# Shaping a nanobody against an SCP2 domain-containing protein

The target is an SCP2 domain-containing protein from a Gemmatimonadota bacterium.

Target sequence: MLQVLSLRGLLEAIAPELTERLRKAKQATGEIGLRVRGETVGLAWDGERLTVGEGKGDWVEIGQDGVMKMVLGLVPVEQVVEGEREDVAMLRAAFPVQGTATGVWG

Starting nanobody, numbered sequentially along the chain: QVQLVEYGGGSVQAGGYLRLSCVASGSISNFFAIGWYRQAPGKERELVASIIGGSYPLYADSVKGRFTISRDNAKNTVYLQMNSLKPEDTAVYYCAAIERSYPTEYYWGQGTQVTVSS

Nothing here is measured: every structure and every effect on binding is a computed prediction.

## CDR3 and CDR2 against the target's helices

The first variant makes the substitution S101L in the binder's CDR3, where serine has a backbone hydrogen bond with target E17. Predicted binding is about the same, so the starting design remains the parent sequence. Leucine keeps that bond and reaches target E20, but an acidic neighbor probably offers a hydrophobic side chain little.

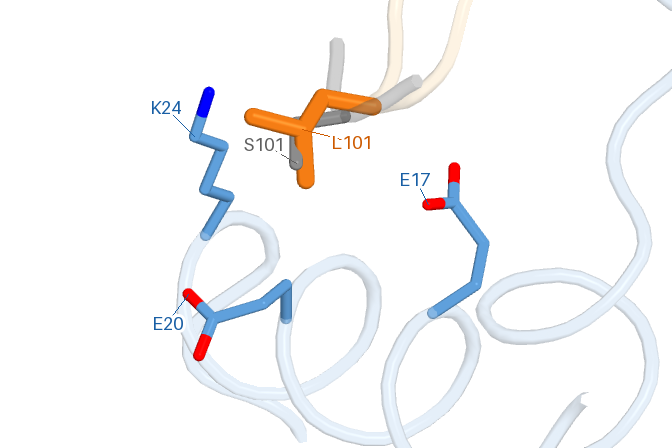
S101L near target E17, E20 and K24, with the old side chain gray, the new one orange and target residues blue. Each close-up shows one of several predicted models, with close polar atoms joined by dashes; the text goes by what most predictions agree on, which may be fewer bonds.

In CDR2, I52V shortens a side chain that rests against target V71 and L72. The calculation favors it, and it joins the parent sequence. Valine meets target I14, binder S50 and L58 reach target L72, and binder T104 hydrogen-bonds to target Q98. The smaller residue may let its neighbors settle closer.

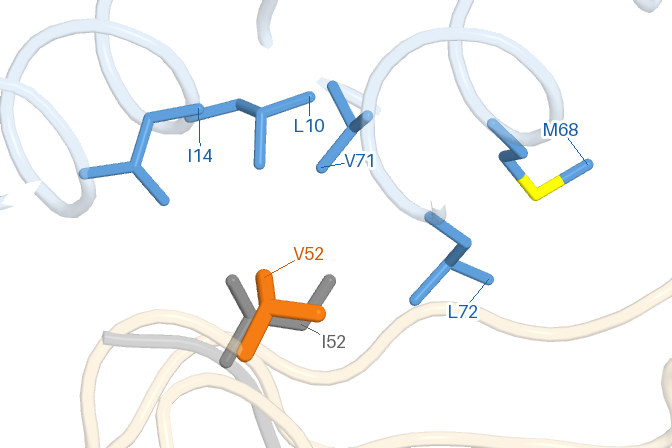
I52V among target L10, I14, M68, V71 and L72.

S55G, Y56G and P57L change a stretch of CDR2 where only Y56 has steady contacts, lying against target L5, G9, L10 and A13 and hydrogen-bonding to the S6 backbone. The result is a large predicted loss, and the parent stays. L57 finds target L2 and Q3, but the glycines only graze the surface. Losing the ring and loosening the loop are both plausible causes.

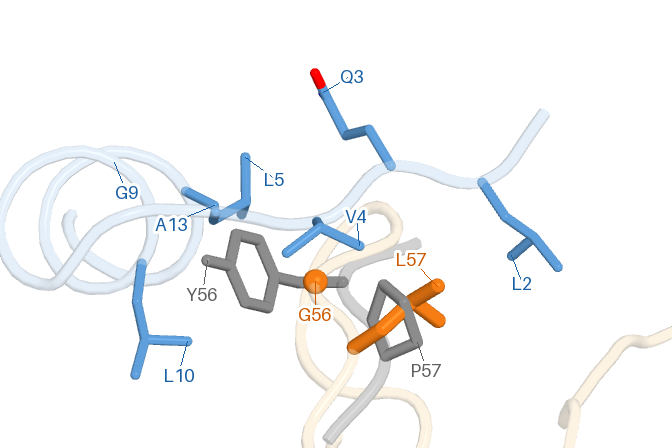
Y56G and P57L beside target L2, Q3, L5, G9, L10 and A13.

## CDR3 and the target loop around Q98

The next variant combines S101L, Y102G and T104N. In the parent, S101 has its backbone bond to target E17, Y102 touches target P96, and T104 hydrogen-bonds to target Q98. The modelled interaction gets stronger, and all three are carried forward.

L101 lies against target E17 and E20, and G102 has no lasting contact. N104 takes over target P96 and forms a backbone-to-backbone hydrogen bond with target G99. Glycine's flexibility may permit that pairing, though its effect is not isolated.

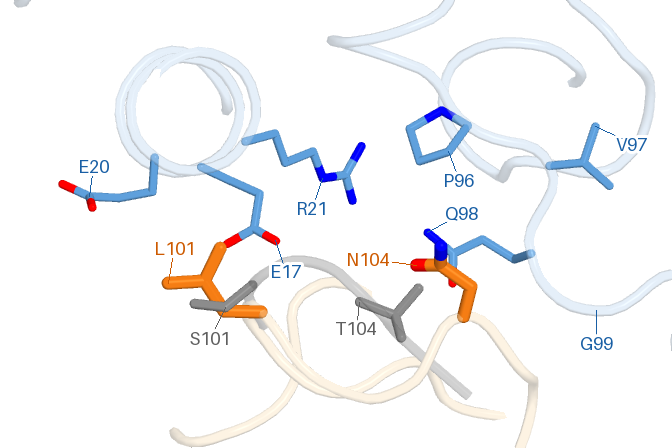
S101L and T104N with target E17, E20, P96, Q98 and G99.

A33M in CDR1 comes with I98H in CDR3. The alanine skims target L72, while the isoleucine leans on target Q98. The pair is strongly disfavored by the calculation and is dropped. Histidine adds a hydrogen bond to target Q98, but binder F32, S50 and Y106 lose contact with target V71, L72 and L74, respectively. Extra bulk may push the binder off this hydrophobic patch.

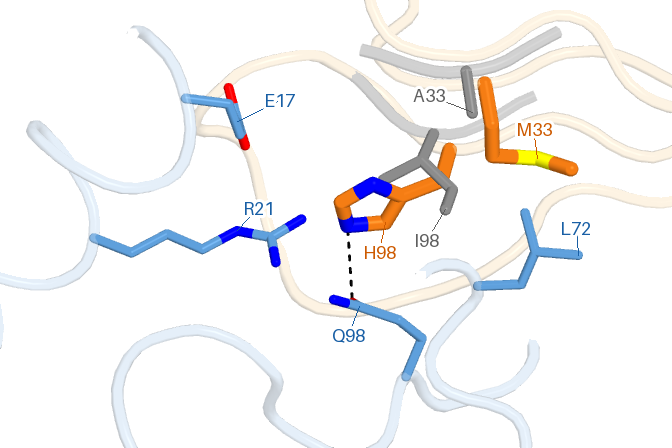
I98H and A33M near target E17, R21, L72 and Q98.

L58Y, L101K and Y106N span CDR2 and CDR3. L58 touches target L10, M68 and L72, and L101 meets target E17 and E20. Y106 hydrogen-bonds to the target's L72 backbone while resting on its L74 and Q98. Predicted binding falls sharply, and none is kept.

The binder shifts: Y58 trades target L10 for L74, K101 loses the bond to target E17, and N106 bonds to the backbone of target W105 in place of L72. With so much moving, no single substitution can be blamed.

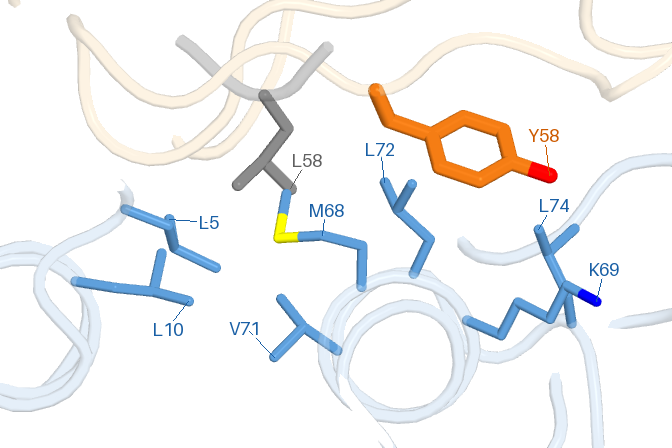
L58Y among target L10, M68, L72 and L74.

## Around target V71 and L72

F32Y adds a hydroxyl to a CDR1 ring that sits against target I14, E17 and V71. The calculation is essentially indifferent, so F32 stays. Tyrosine keeps those contacts, reaches target R21 and hydrogen-bonds to the V71 backbone. The contacts do not explain why this brings no benefit.

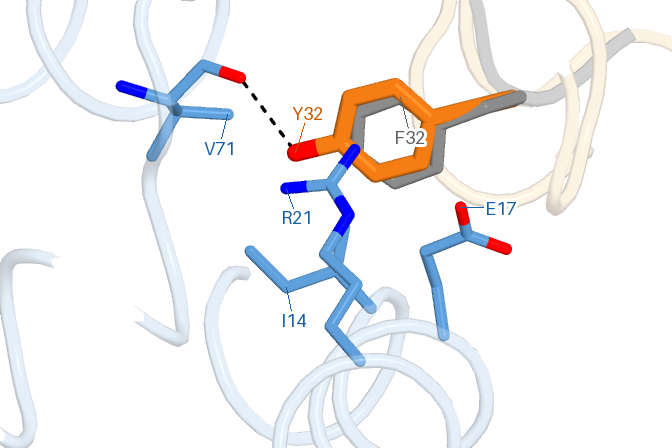
F32Y beside target I14, E17, R21 and V71.

V52I and Y56G alter the CDR2 valine touching target I14 and V71 and the tyrosine covering target L5, G9, L10 and A13. Together they are predicted to diminish binding, leaving the parent unchanged. Isoleucine trades target I14 for L72, glycine hardly reaches the target, and binder L58 loses target L10 and L72. Undoing the earlier valine substitution and removing the ring probably both contribute.

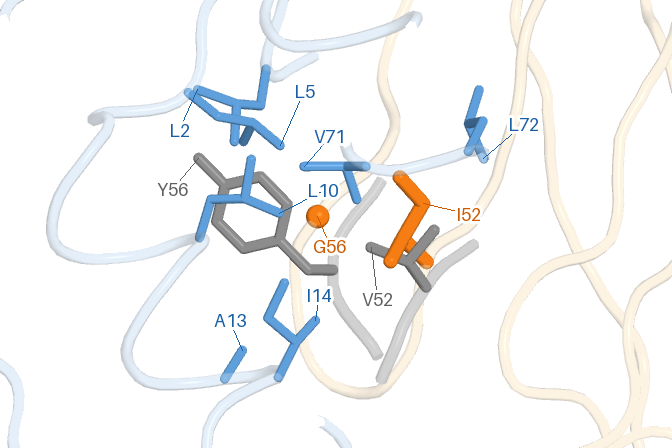
Y56G and V52I with target L5, L10, A13, I14, V71 and L72.

Another variant carries P57V, R100Y and Y106D. P57 and R100 only brush target Q3 and E17, respectively, whereas Y106 engages target L72, L74 and Q98. The modelled interaction gets much weaker, and the variant is set aside. D106 lies against target G99 and T100 without the L72 bond, and binder S50 and V52 lose hydrophobic contacts. One possible reason is that charged aspartate cannot donate a hydrogen bond to a backbone carbonyl.

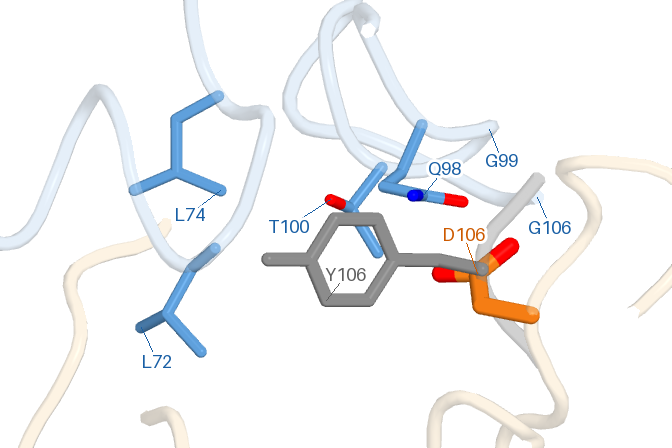
Y106D near target L72, L74, Q98, G99 and T100.

## CDR3 between target E17 and Q98

L101R replaces the leucine lying against target E17 and E20. There is no clear predicted change, and the parent keeps leucine. Arginine retains the backbone bond to target E17 and touches E20, so a positive charge near these acids seems insufficient by itself to help.

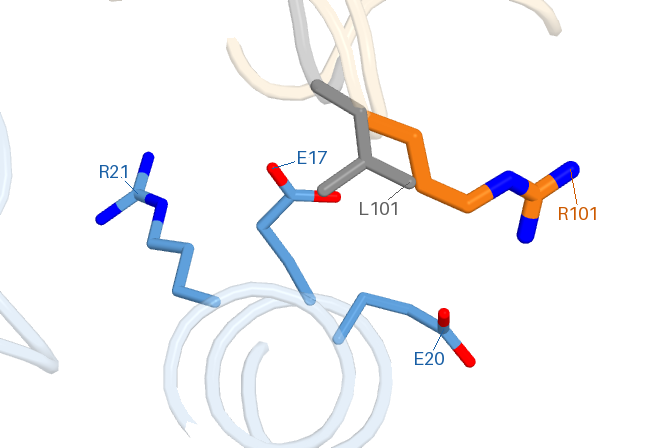
L101R beside target E17, E20 and R21.

R100Y now appears alone, at a position that just grazes target E17. The modelled interaction holds steady, and R100 remains. Tyrosine makes fuller contact with that glutamate to no evident advantage. This suggests that the earlier predicted loss in its company owes more to P57V, Y106D or the combination.

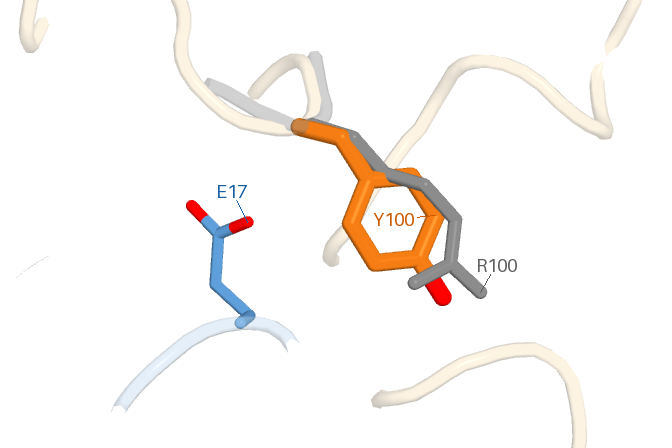
R100Y next to target E17.

L101Y and Y106R replace the leucine on target E17 and E20 and the tyrosine engaging target L72, L74 and Q98. The pair is predicted to boost binding, and both enter the parent sequence.

Y101 keeps the leucine's contacts and adds a backbone hydrogen bond with target K24. R106 gives up target L74 but bonds to the backbones of both L72 and Q98. Arginine's length and multiple donors plausibly suit bridging these segments, although either substitution could be responsible.

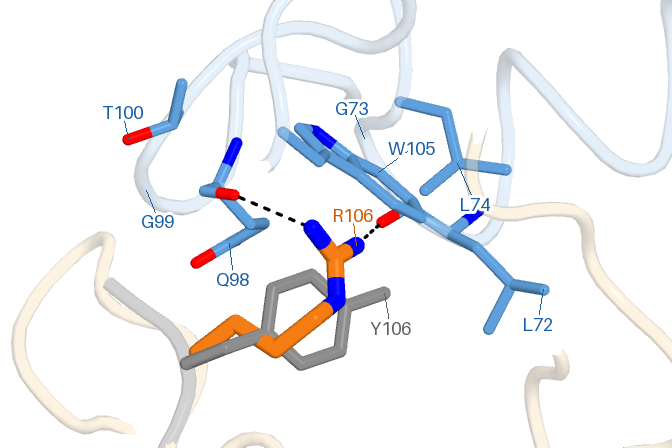
Y106R among target L72, G73, L74, Q98 and G99.

F32P, I98V and N104Q come next. F32 touches target I14 and E17, I98 touches target Q98, and N104 meets target P96 and Q98 while pairing with the G99 backbone. The calculation heavily disfavors the set, which is discarded. P32 loses target I14, Q104 loses target P96, and binder Y101 lets go of target E17, which forms a salt bridge with binder R100. Proline may distort CDR1, but the CDR3 changes could matter too.

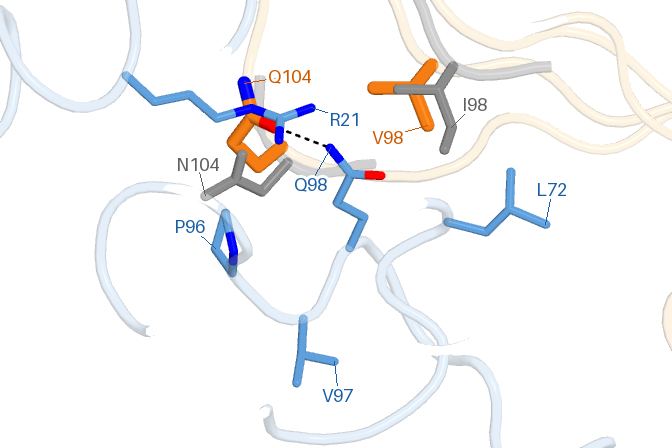
N104Q and I98V with target R21, L72, P96 and Q98.

A33S and Y101K change the alanine at the edge of target L72 and the tyrosine engaging target E17, E20 and K24. A predicted loss follows, so the parent stands. S33 remains peripheral, K101 keeps only the backbone bond with target K24, and binder E105 loses its backbone bond with target Q98. Lysine may seat the loop poorly, though a contribution from serine cannot be excluded.

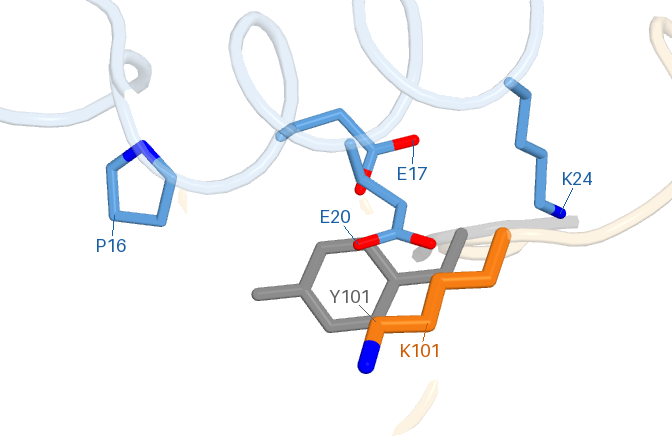
Y101K near target P16, E17, E20 and K24.

## CDR2 and the helix carrying target L10

V52W puts a large ring where valine nestles among target I14, V71 and L72. It is predicted to diminish binding greatly, and valine stays. Tryptophan keeps those neighbors and adds target L10, but framework residues pull away: binder Y37 from target L74, and binder L47 from target M68 and L72. The ring likely acts as a wedge.

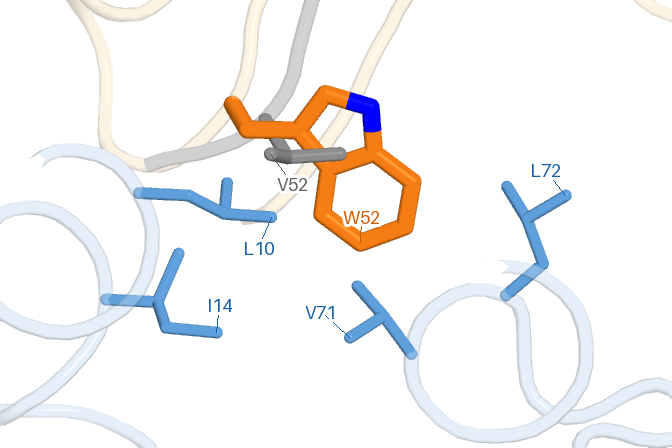
V52W among target L10, I14, V71 and L72.

Y56W is paired with Y101R. Y56 covers target G9 and L10 and bonds to the L5 and S6 backbones, while Y101 engages target E17, E20 and K24. Predicted binding hardly moves, and the parent is retained. W56 gives up its hydrogen bonds for broader contact that includes target A13, and R101 loses the target K24 bond but forms a salt bridge with target E20. These trades may roughly cancel.

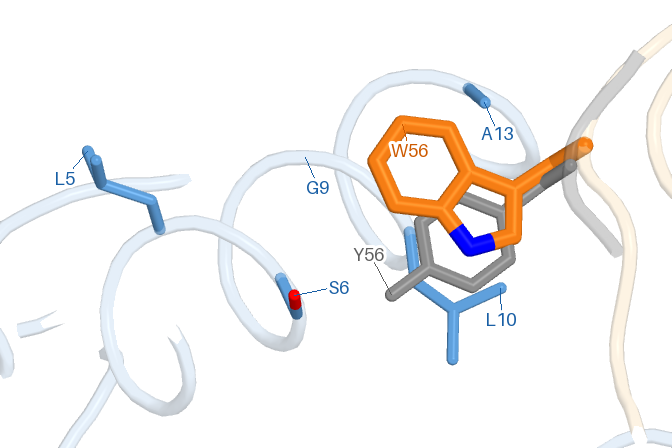
Y56W beside target L5, S6, G9, L10 and A13.

## The whole interface

The best design carries I52V, S101Y, Y102G, T104N and Y106R relative to the start. It shows a large predicted gain, and its interface is modelled with confidence.

Final sequence: QVQLVEYGGGSVQAGGYLRLSCVASGSISNFFAIGWYRQAPGKERELVASIVGGSYPLYADSVKGRFTISRDNAKNTVYLQMNSLKPEDTAVYYCAAIERYGPNERYWGQGTQVTVSS

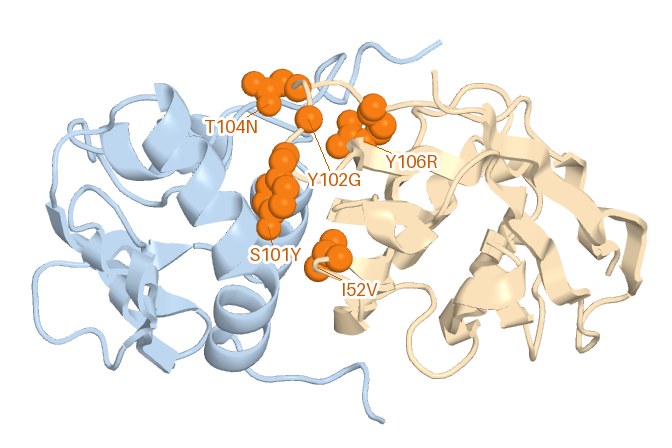
The final complex, with the target pale blue, the binder pale orange and side chains that differ from the start as orange spheres.

The predictions favor a binder that sits closely on the target's hydrophobic patch of L10, I14, M68, V71, L72 and L74. Binder F32, Y37, L47, S50, V52 and L58 cover it. Position 52 gives the cleanest lesson: valine is preferred to isoleucine and strongly preferred to tryptophan. Aromatic rings appear to suit positions 32 and 56, with phenylalanine or tyrosine at the former and tyrosine, or perhaps tryptophan, at the latter.

In CDR3, the calculation favors designs with hydrogen bonds involving backbone: Y101 with target E17 and K24, N104 with target G99, and R106 with target L72 and Q98. Position 101 tolerates serine, leucine, arginine and tyrosine, while position 106 seems to need a long hydrogen-bond donor.

Beyond bulk at binder position 52, the predictions caution against glycine at 56, proline at 32, larger residues at 33, lysine at 101 and short polar residues at 106, though each appears only alongside other substitutions. Overall, they favor new contacts that leave the hydrophobic patch covered and CDR3 anchored.